The target is the molybdopterin synthase sulfur carrier subunit from Bacteroidota, possibly a single domain of it.

Target sequence: MELLIFGSLTDIIGKNSLVLEAPNNTEQLKKSLLEQYPGLAQAHYFLAINKIMVHDNQPLQEGDVVALMPAFSGG

Starting nanobody, numbered sequentially along the chain: QVQLVESGGGLVQAGGSLRLSCAASRRLSESYPMAWFRQAPGKEREFVAKIRWSRGTTTYGDSVKGRFTISRDKGKNTVYLQMDSLKPEDTAVYYCAANALYIKSTSDEYFSYWGQGTQVTVSS

The predicted pose of the binder on its target:
Amino acid sequence: MELLIFGSLTDIIGKNSLVLEAPNNTEQLKKSLLEQYPGLAQAHYFLAINKIMVHDNQPLQEGDVVALMPAFSGG
Amino acid sequence: QVQLVESGGGLVQAGGSLRLSCAASRRLSESYPMAWFRQAPGKEREFVAKIRWSRGTTTYGDSVKGRFTISRDKGKNTVYLQMDSLKPEDTAVYYCAANALYIKSTSDEYFSYWGQGTQVTVSS
């Protein structure tokens, strides 16, 4: 699974992309990201799976491309 | 915070076997990779093996593939390294490592938690 990191989130994570073993779902991904990068607790961000925004827990697969995008005003 | 404690190191003759253990101080989440690294005197730290906690998926370094087996016991929060057909070049300090995120790279920079190491010495 490829994780793409955008905007101010790159300052927190220190990378613009990571190649991961896919977590079971987006909830597990968020938990692992927060544990690894505690600065994410103070960031507002959303996920897109294969260019589709998601806001509920969704399954993840090894072929997925997941984007971490900062939330903006109006977003 | 996670504390990792290695055990099972020692002196063994070439061709012999050893089993290393790494106990974690608390229950690990399903996403945690656990890995073994080793460092021989005067050499860079080398990736040995890693396992995905939830799925049991394994990855091995080329120099140990076919001889070493990584496994885990989720009930005991423990990872094992079964080392068979040991060679003098396997002599090193072996380190257990873990991370909260399963990054596919085997570089040691992607592991945040480390044990103190256990010495393995393989005599010819």

Nothing here has been tested in the laboratory: all structures and effects on binding are computed.

The first design changes the binder with Ser54Gly in CDR2 and Tyr102Phe in CDR3, and the modelled interaction gets stronger. Neither side chain at 54 holds a steady contact. Phe102 keeps the tyrosine's backbone hydrogen bond and close contact with the target's Glu21, so the hydroxyl appears dispensable. The contacts do not explain the gain, but both changes enter the running best.

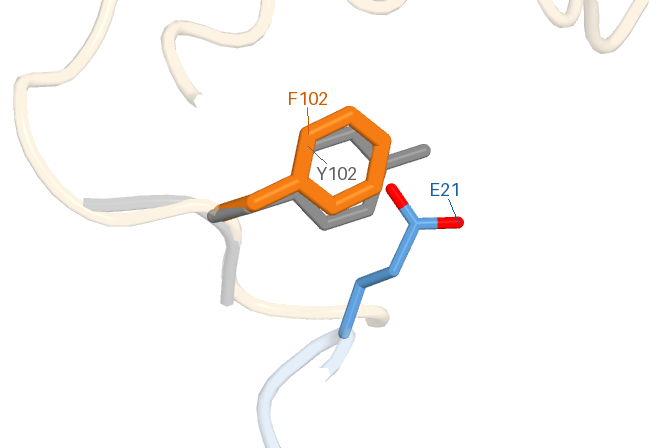
Tyr102Phe beside the target's Glu21, with the old side chain gray, the new one orange and target residues blue. Here and below, any dashes link polar atoms that lie close in one sampled model; the text counts only contacts that most of the models share.

Arg52Leu in CDR2, with Tyr113Asn in CDR3, weakens the modelled interaction. Arg52 forms a salt bridge with the target's Glu21, which the uncharged leucine hardly reaches, while position 113 gives up only a glancing contact with the target's Glu35. The binder's Arg55 takes over the bridge, apparently without making up the loss. Both changes are dropped.

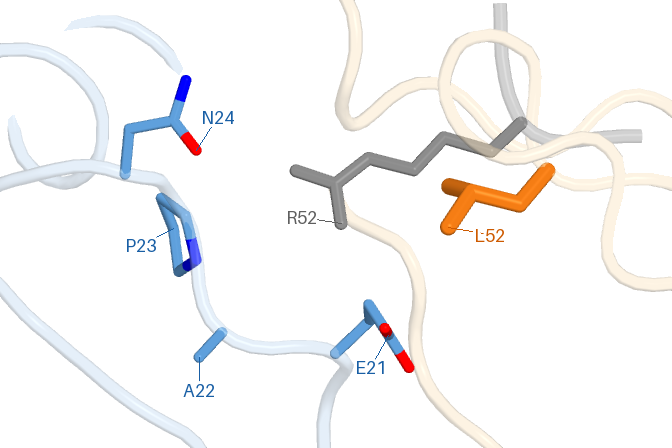
Arg52Leu with target residues Glu21, Ala22, Pro23 and Asn24.

With Asn99Leu and Leu101His, both in CDR3, the modelled interaction is far weaker. Asn99 had hydrogen-bonded to the target's Gln36, and Leu101 had nestled among the target's Leu20, Ser32, Leu33 and Gln36. The variant cannot be placed reliably and is discarded. A polar ring may suit that largely hydrophobic patch poorly.

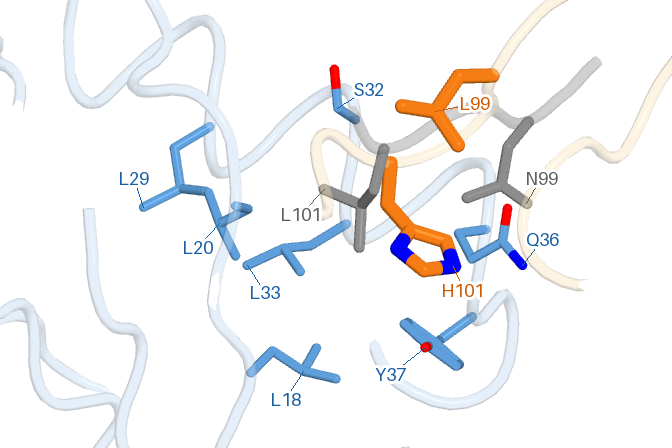
Asn99Leu and Leu101His near target residues Leu20, Ser32, Leu33 and Gln36.

Next come Ser31Asp in CDR1 and Tyr110Phe in CDR3, which strengthen the modelled interaction. Phe110 rests against the target's Lys15, which the tyrosine only brushed, while Asp31 loses the serine's hydrogen bond to the target's Ser32. The closer fit of the ring may help, though neither change is tested alone. Both are carried forward.

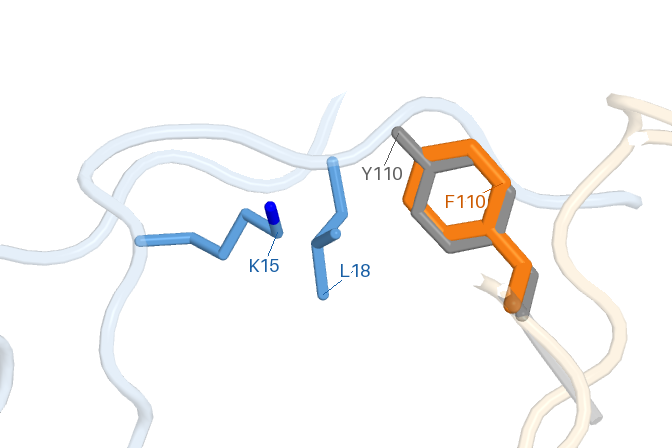
Tyr110Phe beside the target's Lys15 and Leu18.

Combining Pro33Gly in CDR1 with Lys104Leu and Ser112Asn in CDR3 gives a stronger modelled interaction. Leu104 gives up the lysine's salt bridge to the target's Glu62 but keeps its backbone hydrogen bond to Val19 and its contact with Val19 and Leu20, a strand surface suited to a nonpolar side chain. Asn112 bonds to the backbone of the target's Gln36, where serine reached the side chain. Position 33 makes no steady contact, but nearby Asp31 now bonds to the target's Ser32. Credit cannot be divided, and all three join the running best.

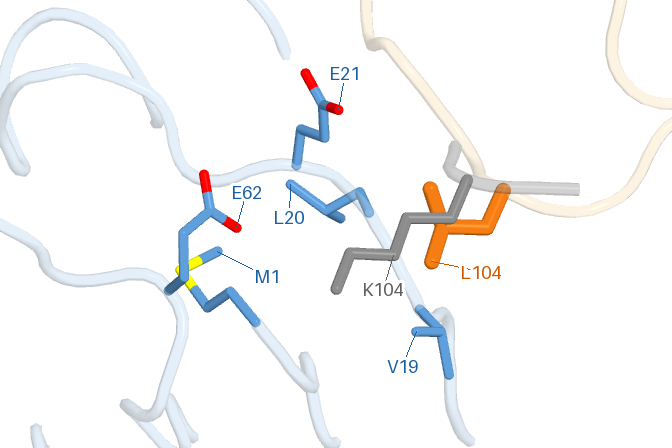
Lys104Leu with target residues Val19, Leu20, Glu21 and Glu62.

On its own, Asn99Gln in CDR3 makes the modelled interaction stronger. Both amides only graze the target's Gln36, and the binder's Leu101 loses its contact with that residue, so the contacts offer no explanation. Gln99 is kept.

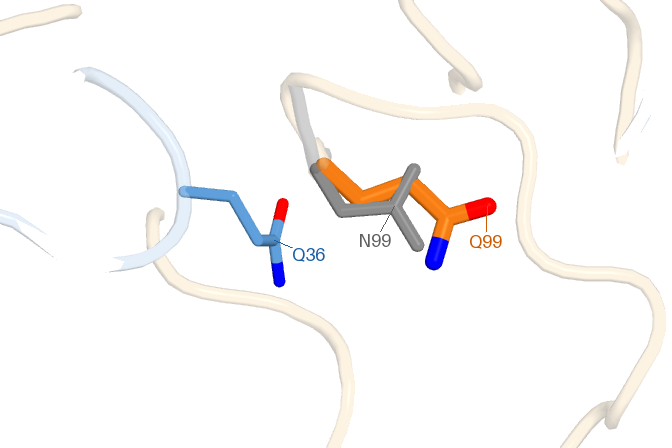
Asn99Gln beside the target's Gln36.

The modelled interaction with Leu101Thr, Glu109Trp and Phe110Ser, all in CDR3, is much weaker. Thr101 gains hydrogen bonds to the target's Ser32 and Gln36 but leaves Leu33. Trp109 lies against the target's Lys15 and Leu18, which Ser110 no longer covers, but forfeits the glutamate's salt bridge to Lys15. The new contacts seem a poor exchange for the old, and the running best stands.

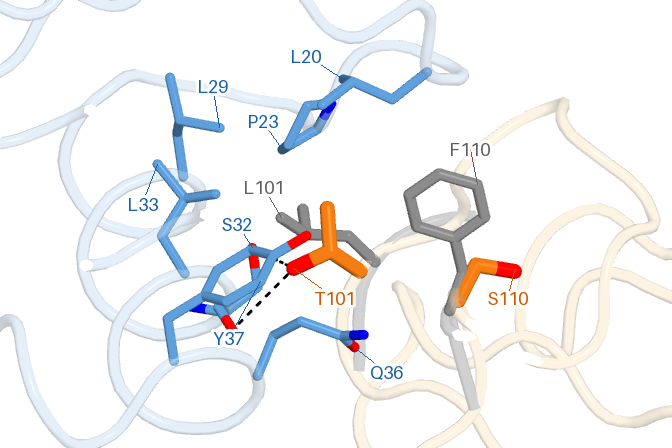
Leu101Thr and Phe110Ser near target residues Leu20, Ser32, Leu33 and Gln36.

Tyr32Arg in CDR1, paired with Ile103Pro in CDR3, sharply weakens the modelled interaction. Arg32 replaces the tyrosine's hydrogen bond and close fit to the target's Glu35 with a salt bridge, but the binder's Arg26 loses its own bridge there. Pro103 only skims the target's strand, where isoleucine sat against Leu18, and may distort a stretch of CDR3 that pairs with the target through its backbone. Neither change is retained.

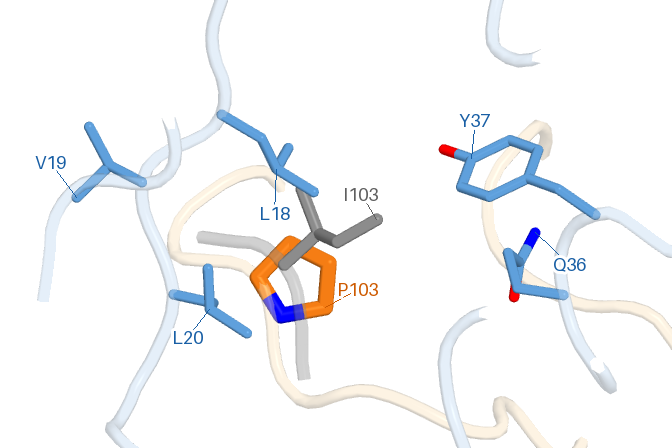
Ile103Pro beside the target's Leu18, Val19 and Leu20.

A design with Arg52Lys in CDR2 and Leu101Lys and Asn112Ala in CDR3 has a far weaker modelled interaction and is set aside. No dependable binding arrangement emerges. The original residues engaged the target's Glu21 and Ala22, Ser32 and Leu33, and Gln36, respectively. Burying a charge beside Leu33 is a plausible cost, as is losing the asparagine's hydrogen bonds.

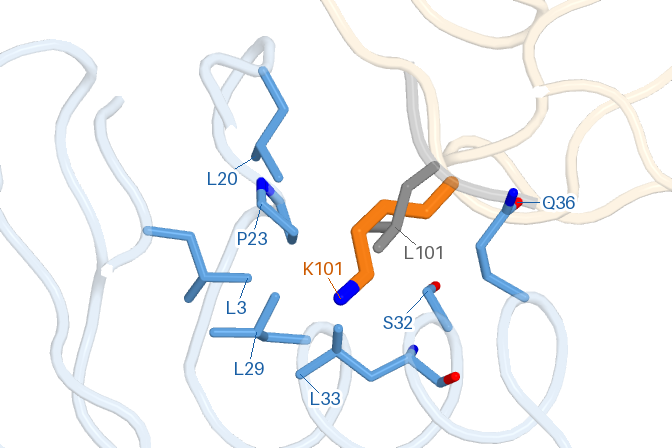
Leu101Lys, laid onto the earlier design's pose, among target residues Leu20, Leu29, Ser32 and Leu33.

Ala100Ile and Phe110Tyr in CDR3 leave the modelled interaction weaker. Ile100 adds contact with the target's Ser32 and Tyr110 adds a hydrogen bond to its Lys15, yet both positions lose their backbone hydrogen bonds to the target's Gln36. The extra bulk may push the loop out of position along the helix. The running best is unchanged.

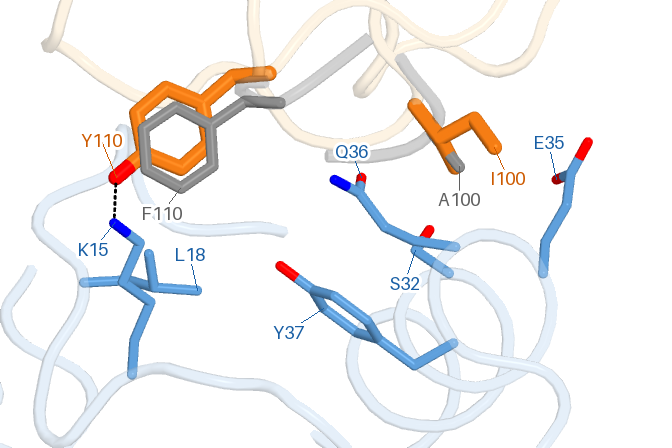
Ala100Ile and Phe110Tyr with target residues Lys15, Leu18, Ser32, Glu35 and Gln36.

When CDR3 receives Ile103Leu and Asn112Trp, the modelled interaction weakens greatly. Leu103 still meets the target's Leu18, but Trp112 leans on the target's Pro38 and abandons the asparagine's hydrogen bonds to Gln36. That is the more visible loss, although the leucine may contribute. The pair is dropped.

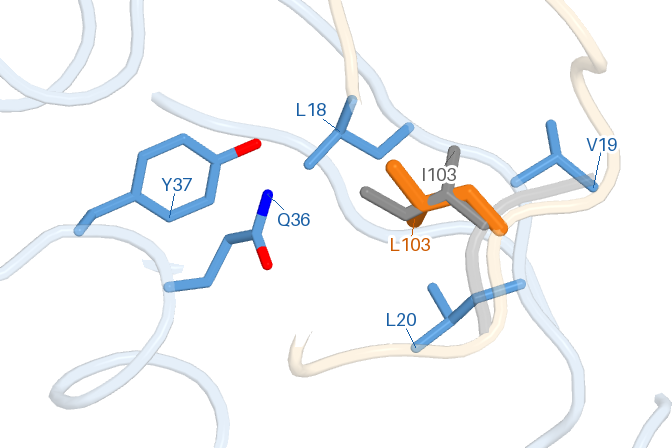
Ile103Leu near the target's Leu18, Val19 and Leu20.

Tyr32Gln in CDR1 and Leu101Tyr in CDR3 make the modelled interaction much weaker and are not kept. The complex has no trustworthy predicted structure. Glutamine removes the ring that lay against the target's Glu35, and tyrosine may be too large for the leucine's place beside the target's Ser32 and Leu33.

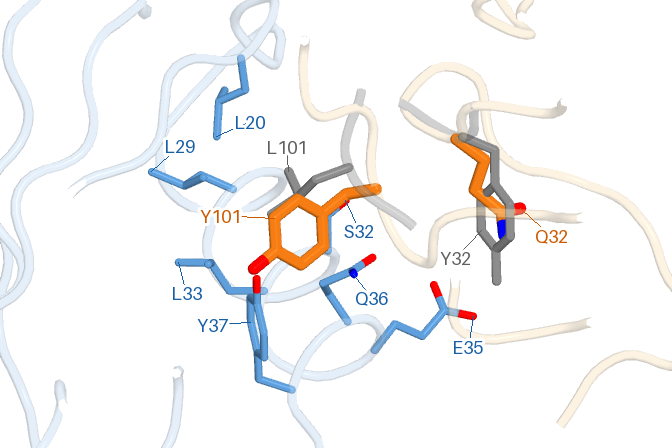
Tyr32Gln and Leu101Tyr, laid onto the earlier design's pose, near target residues Ser32, Leu33 and Glu35.

Ile103Leu returns in CDR3, now with Arg52Tyr in CDR2, and the modelled interaction is far weaker. Tyr52 touches the target's Glu21 but loses the arginine's salt bridge to it and hydrogen bond to the Ala22 backbone. The binder's Thr57 also lets go of Glu21. Leu103 keeps its contact with the target's Leu18, but having appeared in two much weaker designs, it cannot be assumed harmless. Both changes are discarded.

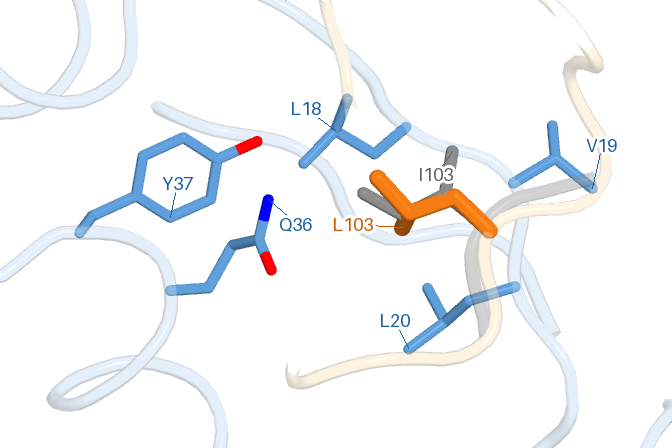
Ile103Leu with target residues Leu18, Leu20, Gln36 and Tyr37.

With Phe110Ile and Tyr113Met in CDR3, the modelled interaction gets weaker. Ile110 keeps the backbone hydrogen bond to the target's Gln36 but no longer covers its Lys15 and Leu18, which suggests that the ring's reach matters. Met113 loses a marginal contact with the target's Glu35. The running best stays.

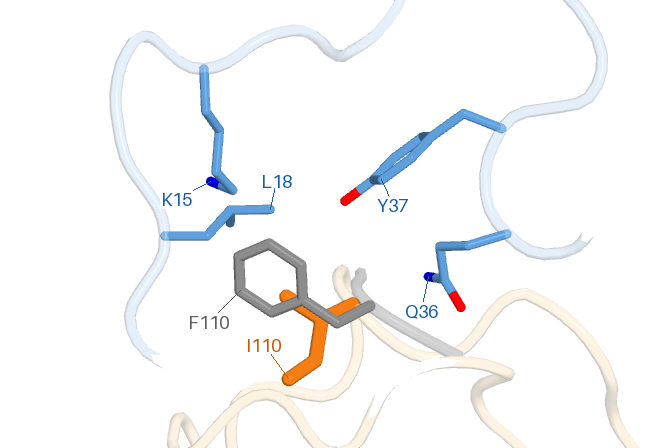
Phe110Ile near the target's Lys15, Leu18 and Gln36.

Phe102Lys alone, in CDR3, greatly weakens the modelled interaction. The lysine preserves the backbone pairing with the target's Glu21 and even adds a salt bridge, although the binder's Thr57 loses its close fit there. The contacts hardly account for so large a drop. Perhaps the ring supports the loop, or a further positive charge near the binder's Arg52 is unwelcome. Phe102 remains.

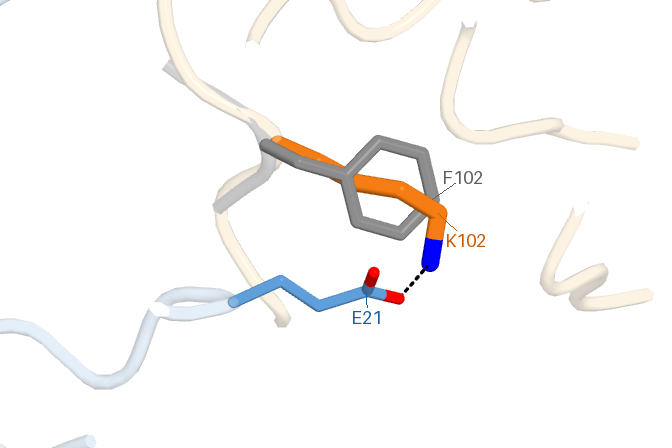
Phe102Lys beside the target's Glu21.

After Ala100Gly in CDR3, the modelled interaction is essentially unchanged. Glycine loses the methyl group's contact with the target's Glu35 and Gln36 but keeps the backbone hydrogen bond to Gln36, and the binder's Leu101 and Ile103 close in on that residue. The methyl appears optional, though the running best keeps Ala100.

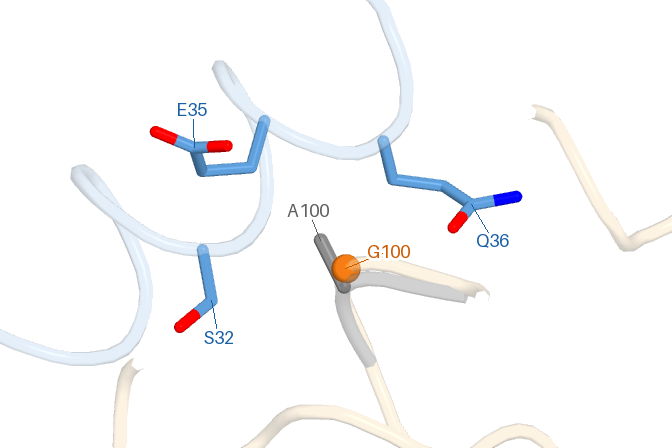
Ala100Gly beside the target's Ser32, Glu35 and Gln36.

Ala100Arg and Phe110Leu in CDR3 produce a much weaker modelled interaction. Arg100 gains a salt bridge to the target's Glu35, while the binder's Tyr32 loses its snug contact there, possibly through crowding. Leu110 leaves the target's Lys15 and Leu18 uncovered, as isoleucine did. Neither change is carried forward.

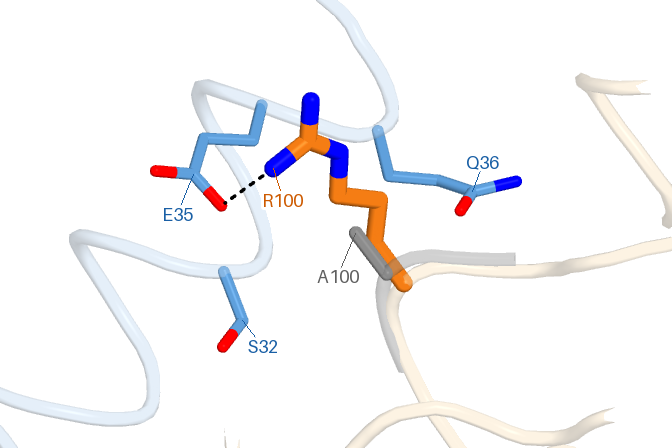
Ala100Arg beside the target's Ser32, Glu35 and Gln36.

The best design overall carries Ser31Asp, Pro33Gly, Ser54Gly, Asn99Gln, Tyr102Phe, Lys104Leu, Tyr110Phe and Ser112Asn. Its modelled interaction is far stronger than the starting design's, and its interface is predicted with confidence.

Final sequence: QVQLVESGGGLVQAGGSLRLSCAASRRLSEDYGMAWFRQAPGKEREFVAKIRWGRGTTTYGDSVKGRFTISRDKGKNTVYLQMDSLKPEDTAVYYCAAQALFILSTSDEFFNYWGQGTQVTVSS

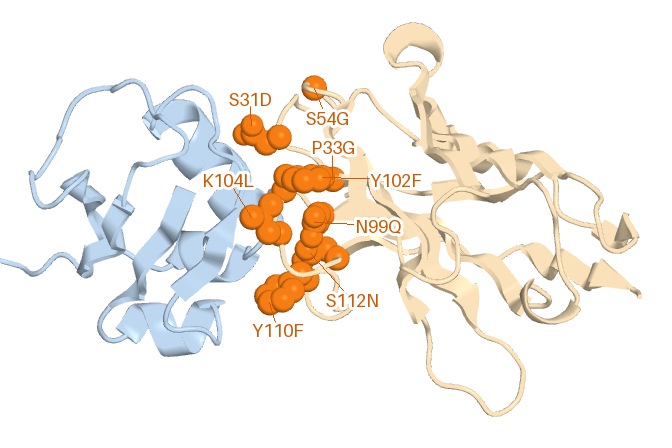
The final complex, with the target pale blue, the binder pale orange and side chains that differ from the start as orange spheres.

The predictions favor a CDR3 that pairs its backbone with the target's Val19 and Glu21 and presents nonpolar side chains: Leu101 against the helix at Ser32 and Leu33, an aromatic ring at 102, Ile103 and Leu104 along the strand, and Phe110 over the target's Lys15 and Leu18. Position 100 does best small, and 99 prefers glutamine to asparagine. Around this core, the favored polar pairings run from the binder's Arg52 to Glu21, Arg26 and Tyr32 to Glu35, Glu109 to Lys15, and Asn112 to Gln36.

Most of these preferences come from combined changes and remain inferences. The predictions argue against polar, charged or aromatic residues at 101, bulk at 100, lysine at 102, replacing Arg52 or Ile103, and removing the ring at 110. They give no reason to trade a well-fitted side chain for an extra salt bridge or hydrogen bond.